Point mutations in a minibinder against an Actinomycetes major tail protein

The target is the major tail protein from Actinomycetes, or possibly one domain of it: MPRSLADGRTKFTLLTTKPANPASPTATELNAGIDASCAVLASDFAFGAAASDKLNEGALCEDSNANTSTRSNWQANFTLFRYYDSSGESAPDEGDDAFQAVKVKGTTLWAYARRSPKRSTEDWADGDEIFLGAEISTDNLLPPSDMGGWIKWRQEADVQAGYPFIEVAAA

The starting design is an 80-residue minibinder: SEEIYRALQQPDVSEEALTQLIMRELREALPRASEERIERYAREAAAAFLAFIRQGLAGRLTRDVVRRLVRRAARKIRRD

Predicted complex (target, then binder):
């Protein structure tokens, strides 16, 4: 039975410019974005569905309440490593650009994630599966749950729009 | 990256001209990389810039985007 290992198979890209169609971005747009795949701690990456709000009301004639999902909730919570040069300054060319993109509260970004047999180092291509695209608004960075190890900061962003299970558009 | 950005503001910039500008920047950043790898990834980056223009997205080629695409090429060379 064909299965794929998940190790090294998640690609995470941040766009600082709104794609022409956020529900159907092109490979050109995505490949020009900030490739955050190697800057994000895998163990606490939470980019996907969260619990939906519920409506729990019943009519007088009913034996029990009915639950109805009223809206979908998405989460975009991720921990970013910092990258510094030999002088102790930010090194965006080595991966710190992902941190820099999210460090100021209220920044609007467009985040896209791929999980497939492709390695995270493979560029986006037409027809690639995006398991979630999201317009997010950043919040204040939080300290990591693990203060040891590499210097890192947590972003728990507000998702303004979610686009589950879409594909990279042909140009 | 500033020279490449300015070249992209010209309405008739050629792929070869972009490739040569990108190659110059990549040679400076990666002095030990072979000329063959420099050229391969510079041409790939030039094609990506021109794809933006062909798709009507030239206004999206900010200085930050240009720098990021050149740095992506450099990372591919180091990985290769």
């Amino acid at each position: 039975m064909p299965r794929s290992l998940a190790d090294g198979r998640t690609k995470f890209t941040l766009l600082t410019t709104k794609p022409a169609n956020p529900a159907s971005p092109t490979a050109t747009e995505l490949n020009a974005g900030i490739d955050a795949s190697c800057a994000v701690l895998a163990s606490d990456f939470a980019f996907g569905a969260a619990a939906s709000d519920k409506l729990n009301e019943g009519a007088l004639c009913e034996d029990s309440n009915a639950n109805t999902s009223t809206r979908s909730n998405w989460q975009a919570n991720f921990t970013l490593f910092r990258y510094y040069d030999s002088s102790g300054e930010s090194a965006p060319d080595e991966g710190d650009d992902a941190f820099q993109a999210v460090k100021v509260k209220g920044t609007t970004l467009w985040a896209y994630a791929r999980r497939s047999p492709k390695r995270s180092t493979e560029d986006w291509a037409d027809g690639d599966e995006i398991f979630l695209g999201a317009e997010i608004s950043t919040d204040n960075l939080l300290p990591p749950s693990d203060m040891g190890g590499w210097i890192k900061w947590r972003q728990e962003a507000d998702v303004q729009a979610g686009y589950p299970f879409i594909e990279v558009a042909a140009a | 990256s500033e020279e490449i950005y300015r070249a992209l503001q010209q309405p008739d910039v050629s792929e070869e001209a972009l490739t040569q500008l990108i190659m110059r920047e990549l040679r400076e950043a990666l002095p030990r990389a072979s000329e063959e790898r420099i050229e391969r990834y510079a041409r790939e980056a030039a094609a990506a810039f021109l794809a933006f223009i062909r798709q009507g997205l030239a206004g999206r080629l900010t200085r930050d985007v240009v720098r990021r695409l050149v740095r992506r090429a450099a990372r591919k060379i180091r990985r290769d």

All structures and outcomes here are computed, so a ranking describes the quality of a predicted interface, untested by experiment.

The first variant, R67E, ranks better than the starting design. In binder helix 4, R67 forms a salt bridge with target D93, whereas the glutamate has no lasting contact with the target. Elsewhere, binder R60 loses its salt bridge to target E29, and binder R72 no longer sits near the like charge of target K11. Relief of that repulsion may help, but the contacts do not clearly explain the gain. R67E is carried forward.

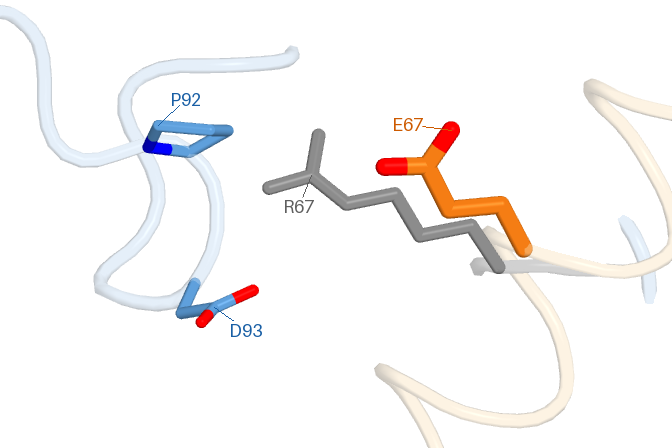
R67E is shown near target P92 and D93, with the old side chain in gray, the new one in orange and target residues in blue. Only one of the repeated predictions is pictured each time, with dashes for its possible hydrogen bonds; the description keeps to bonds found in a majority of the models.

Next in the same helix, R68H is predicted to diminish binding sharply. Binder R68 hydrogen-bonds to the backbone of target A32 and rests against G33 and I34. With histidine, the binder cannot be placed reliably, so there are no new contacts to interpret. The rigid ring may fit poorly where a flexible side chain can reach the backbone. The mutation is dropped.

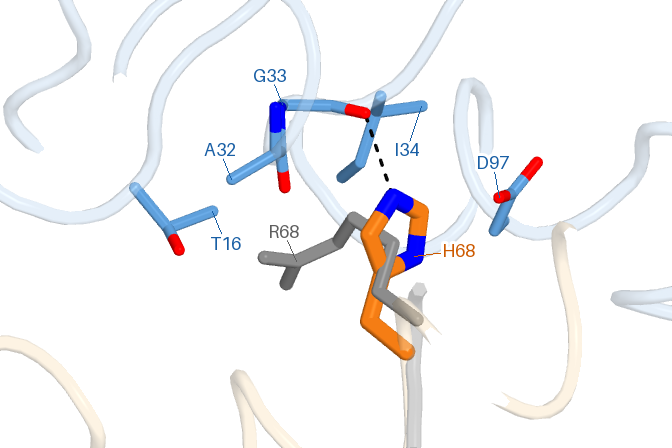
R68H is shown with target T16, A32, G33, I34 and D97.

R60Q, in the loop before binder helix 4, ranks far better than the best design so far. The arginine lies against target T17 and hydrogen-bonds to the backbone of K18. Glutamine keeps the T17 contact and trades the backbone bond for packing and a hydrogen bond with target E29, which binder F52 now touches too. The shorter, neutral amide plausibly allows a closer fit around E29. R60Q joins R67E.

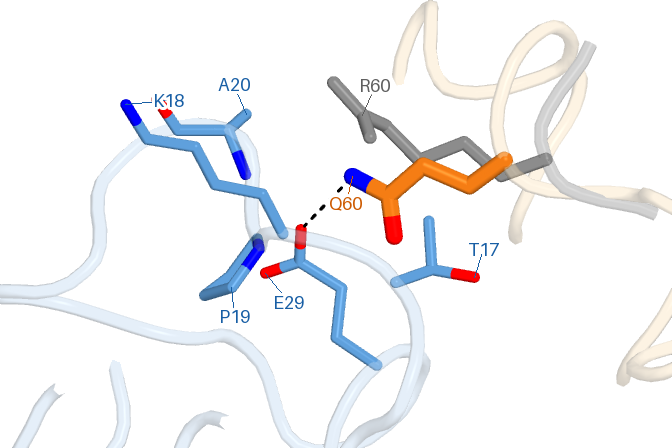
R60Q is shown with target T17, K18, P19, A20 and E29.

Back in helix 4, R68N is predicted to boost binding. Asparagine preserves the hydrogen bond to the backbone of target A32 and the contact with G33, but gives up I34. Binder R71 gains packing and a salt bridge with target D97, and binder R75 gains a hydrogen bond to the backbone of target P92. Meanwhile, binder A51 loses contact with target T28, and binder Q55 with target T26. A compact amide may supply the backbone bond while letting helix 4 settle toward the acidic patch, a fit that the larger histidine ring might not allow. R68N is kept.

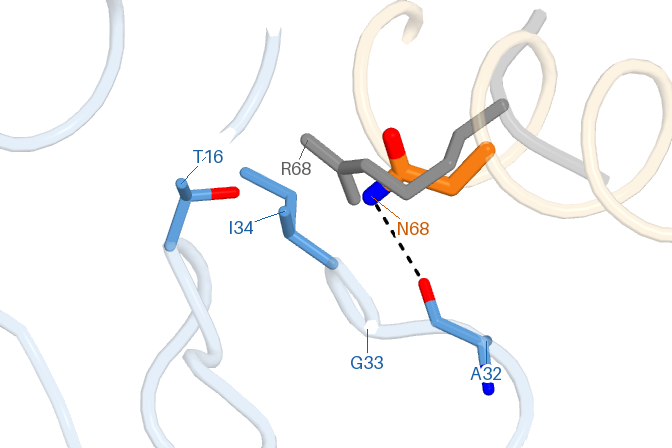
R68N is shown with target T16, A32, G33 and I34.

A7Y leaves the ranking essentially unchanged. Neither alanine nor tyrosine at this position in binder helix 1 makes a stable contact with the target, so the added aromatic surface has no partner there. A7 stays.

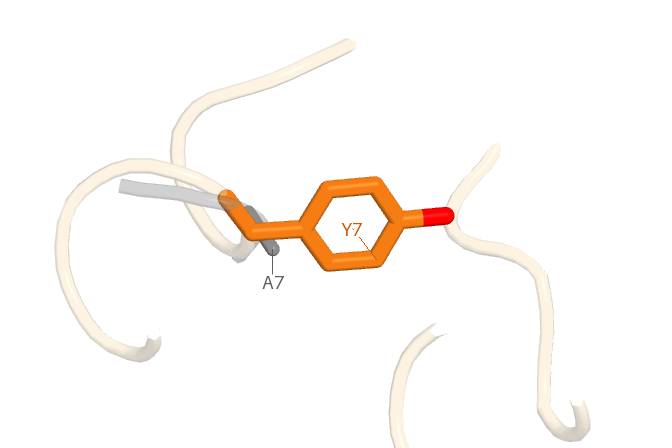
A7Y is shown, with no target residue close enough to draw.

With R72N, in helix 4, the design ranks about the same. Binder R72 rests on target N31 and pairs with the charge of D123. Asparagine instead hydrogen-bonds to the backbone of target N31 and G33. Binder R78 also gains a salt bridge to target E94, while binder N68 loses its bond to target A32. These gains and losses may cancel, and the mutation is not kept.

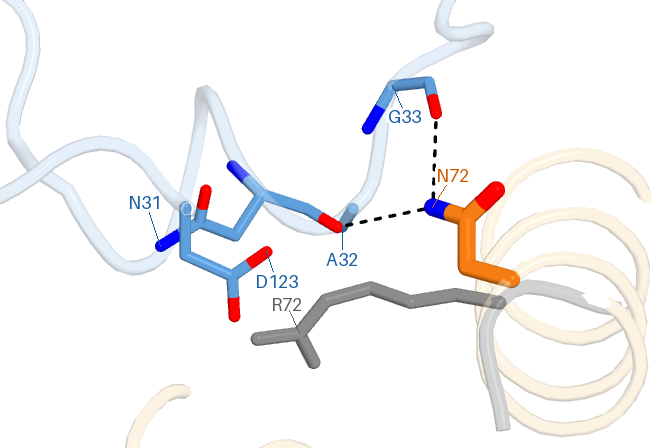
R72N is shown with target N31, A32, G33 and D123.

The loop mutation Q60P ranks far worse than the best design so far. Proline only grazes target T17 and loses glutamine's packing and hydrogen bond with E29. Binder F52 also loses E29, and a new salt bridge from binder R78 to target E94 evidently does not compensate. Proline cannot donate a hydrogen bond and restricts the backbone, and either property could disrupt the fit around E29. Q60 is retained.

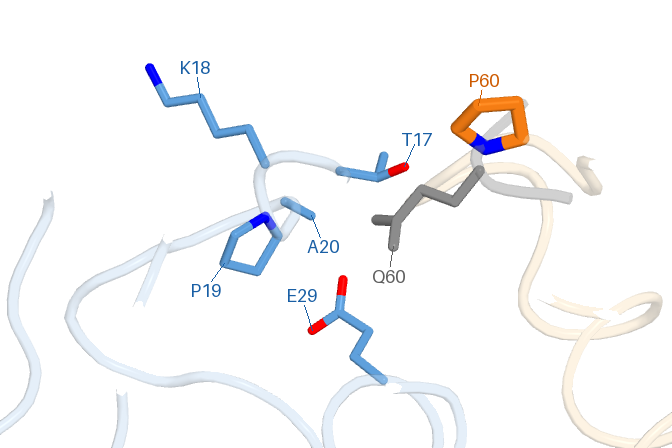
Q60P is shown with target T17, K18, P19, A20 and E29.

R72T has little effect on predicted binding. The short threonine just brushes target G33, giving up arginine's contacts with target N31 and D123. Since almost nothing replaces them, those contacts probably contribute little on balance. The variant is set aside.

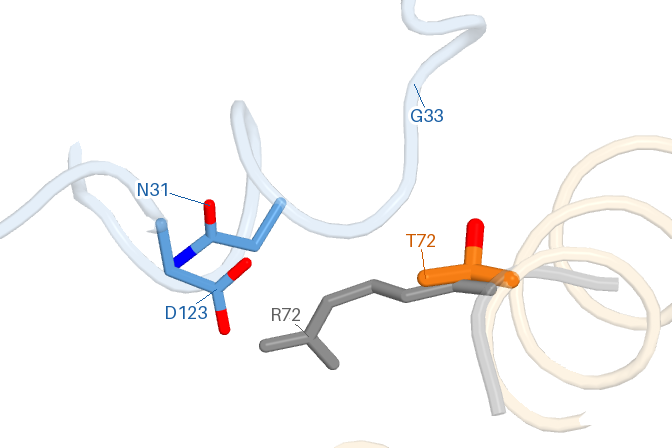
R72T is shown with target N31, G33 and D123.

In binder helix 1, E3L ranks level with the best design so far. It replaces a charged side chain with a hydrophobic one, but neither engages the target consistently. E3 stays.

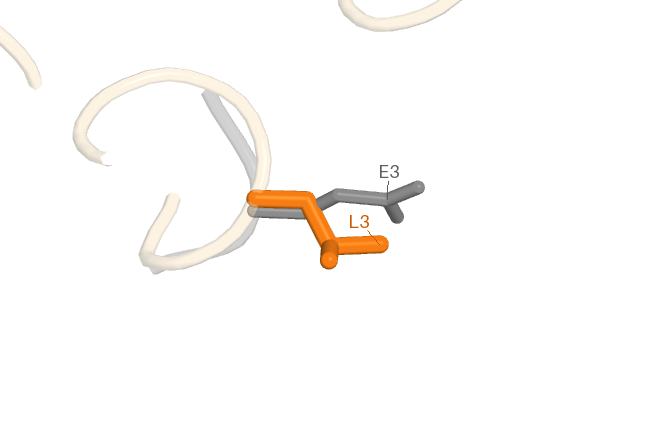
E3L is shown, with no target residue near enough to appear.

Binding is predicted to diminish with K76N. The lysine in binder helix 4 forms a salt bridge with target D123, while the shorter, neutral asparagine finds no steady partner. The unfavorable approach of binder E44 to D123 also disappears, yet the variant still falls behind. This suggests that pairing with D123 matters more from position 76 than from position 72. K76 is retained.

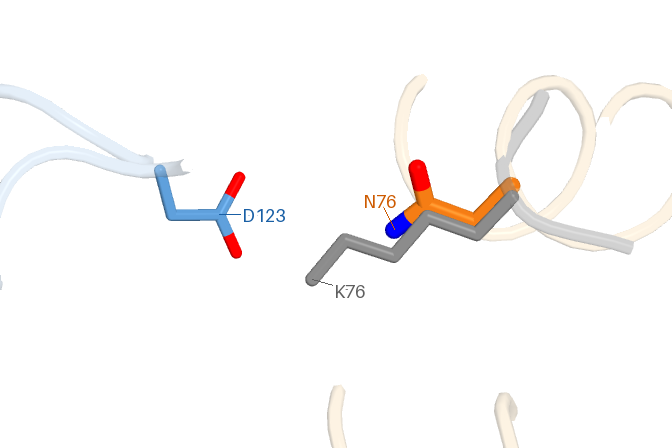
K76N is shown with target D123.

D64S, early in helix 4, makes no appreciable difference to the ranking. Binder D64 only skims target T16, whereas serine forms a hydrogen bond to it. Such a bond can be worth little when it merely replaces bonds to water, which may be the case here. The mutation is not carried forward.

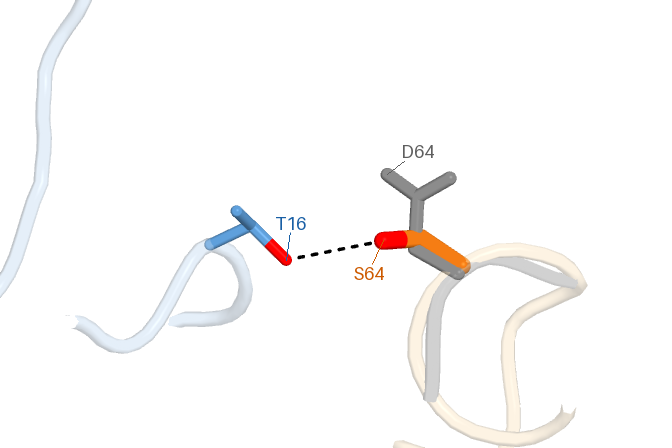
D64S is shown with target T16.

The R71L variant ranks worse. From helix 4, binder R71 lies against target P92, D93 and D97 and forms salt bridges with the aspartates. Leucine touches the same residues but cannot pair with their charges. Binder R78 picks up packing and a salt bridge with target D93, and binder R72 bonds to the backbone of target N31, while binder N68 loses target G33. The likely lesson is that this acidic patch needs a positive charge as well as packing from position 71. R71 stays.

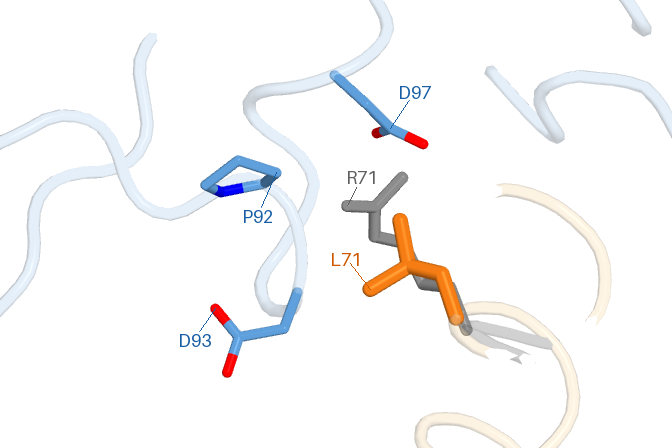
R71L is shown with target P92, D93 and D97.

Predicted binding holds steady with Q55E, in binder helix 3. Like glutamine, glutamate hydrogen-bonds to target T28 and sits against T28 and A171, although binder F52 loses its contact with target E29. Shape and hydrogen bonding seem to matter more than charge here. The design keeps Q55.

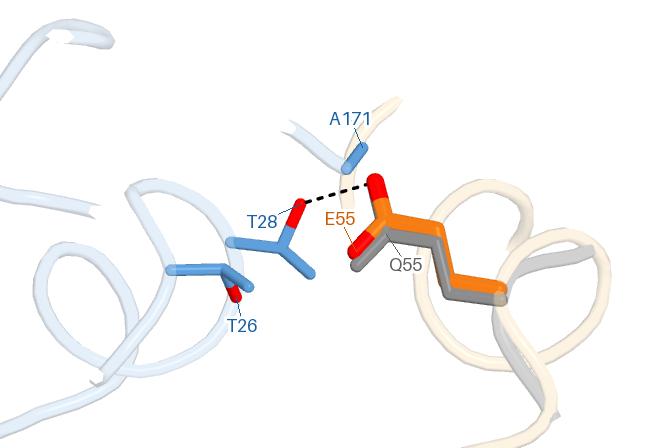
Q55E is shown with target T26, T28 and A171.

D64E ranks on a par with the best design so far. The longer acid turns a glancing contact with target T16 into a hydrogen bond. As with serine, that bond brings no evident benefit, and D64 remains.

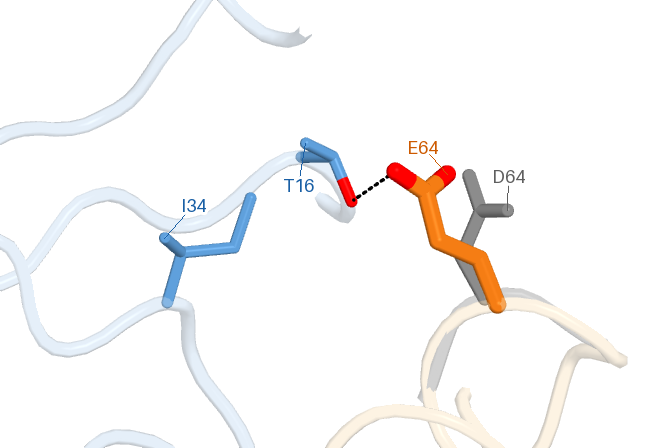
D64E is shown with target T16 and I34.

R72K is predicted neither to boost nor to diminish binding appreciably. Lysine keeps the salt bridge to target D123 and replaces packing against target N31 with a hydrogen bond to its backbone. Together with asparagine and threonine, this points to a tolerant position, with or without a charge. R72 remains.

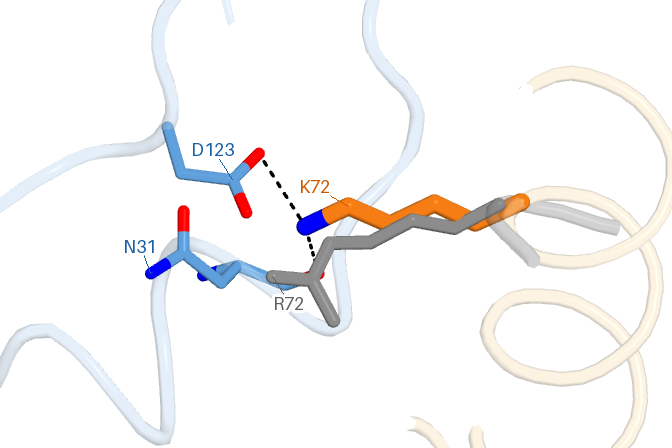
R72K is shown with target N31 and D123.

The best design overall is R60Q/R67E/R68N, which ranks far better than the start and has a confidently predicted interface.

Its sequence is: SEEIYRALQQPDVSEEALTQLIMRELREALPRASEERIERYAREAAAAFLAFIRQGLAGQLTRDVVENLVRRAARKIRRD

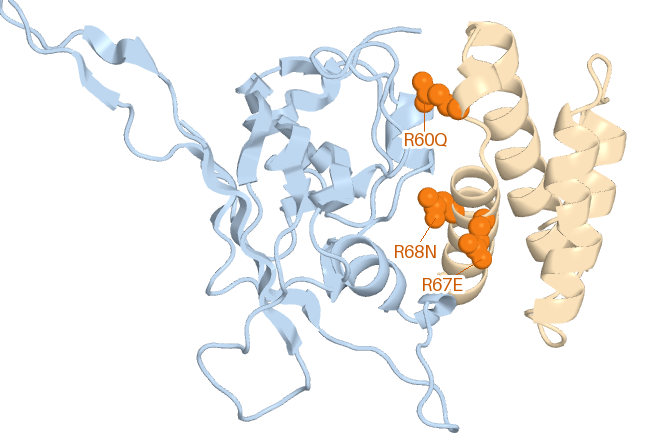
The final complex is shown with the target in pale blue, the binder in pale orange and the side chains of R60Q/R67E/R68N as orange spheres.

The predictions favor a binder that fits polar side chains closely around target T28 to G33 and presents positive charges to the target's aspartates. At binder position 60, they prefer glutamine, which contacts target T17 and hydrogen-bonds to E29. At position 68, they prefer asparagine, a compact hydrogen-bond partner for the backbone of target A32. Binder F52, L57 and L69 provide hydrophobic packing in this region, though no variant tests them, and position 55 accepts either glutamine or glutamate against target T28.

Along binder helix 4, the predictions favor arginine at 71 facing target D93 and D97, and lysine at 76 facing target D123. Binder R75 and R78 also contact the region around target D93 but are untested. Positive charge is not favored everywhere: glutamate ranks above arginine at 67, and position 72 tolerates losing its salt bridge. The mutations tried at binder positions 3, 7 and 64 offer no predicted gain. The changes to avoid are proline at 60 and histidine at 68 above all, followed by uncharged replacements such as leucine at 71 and asparagine at 76.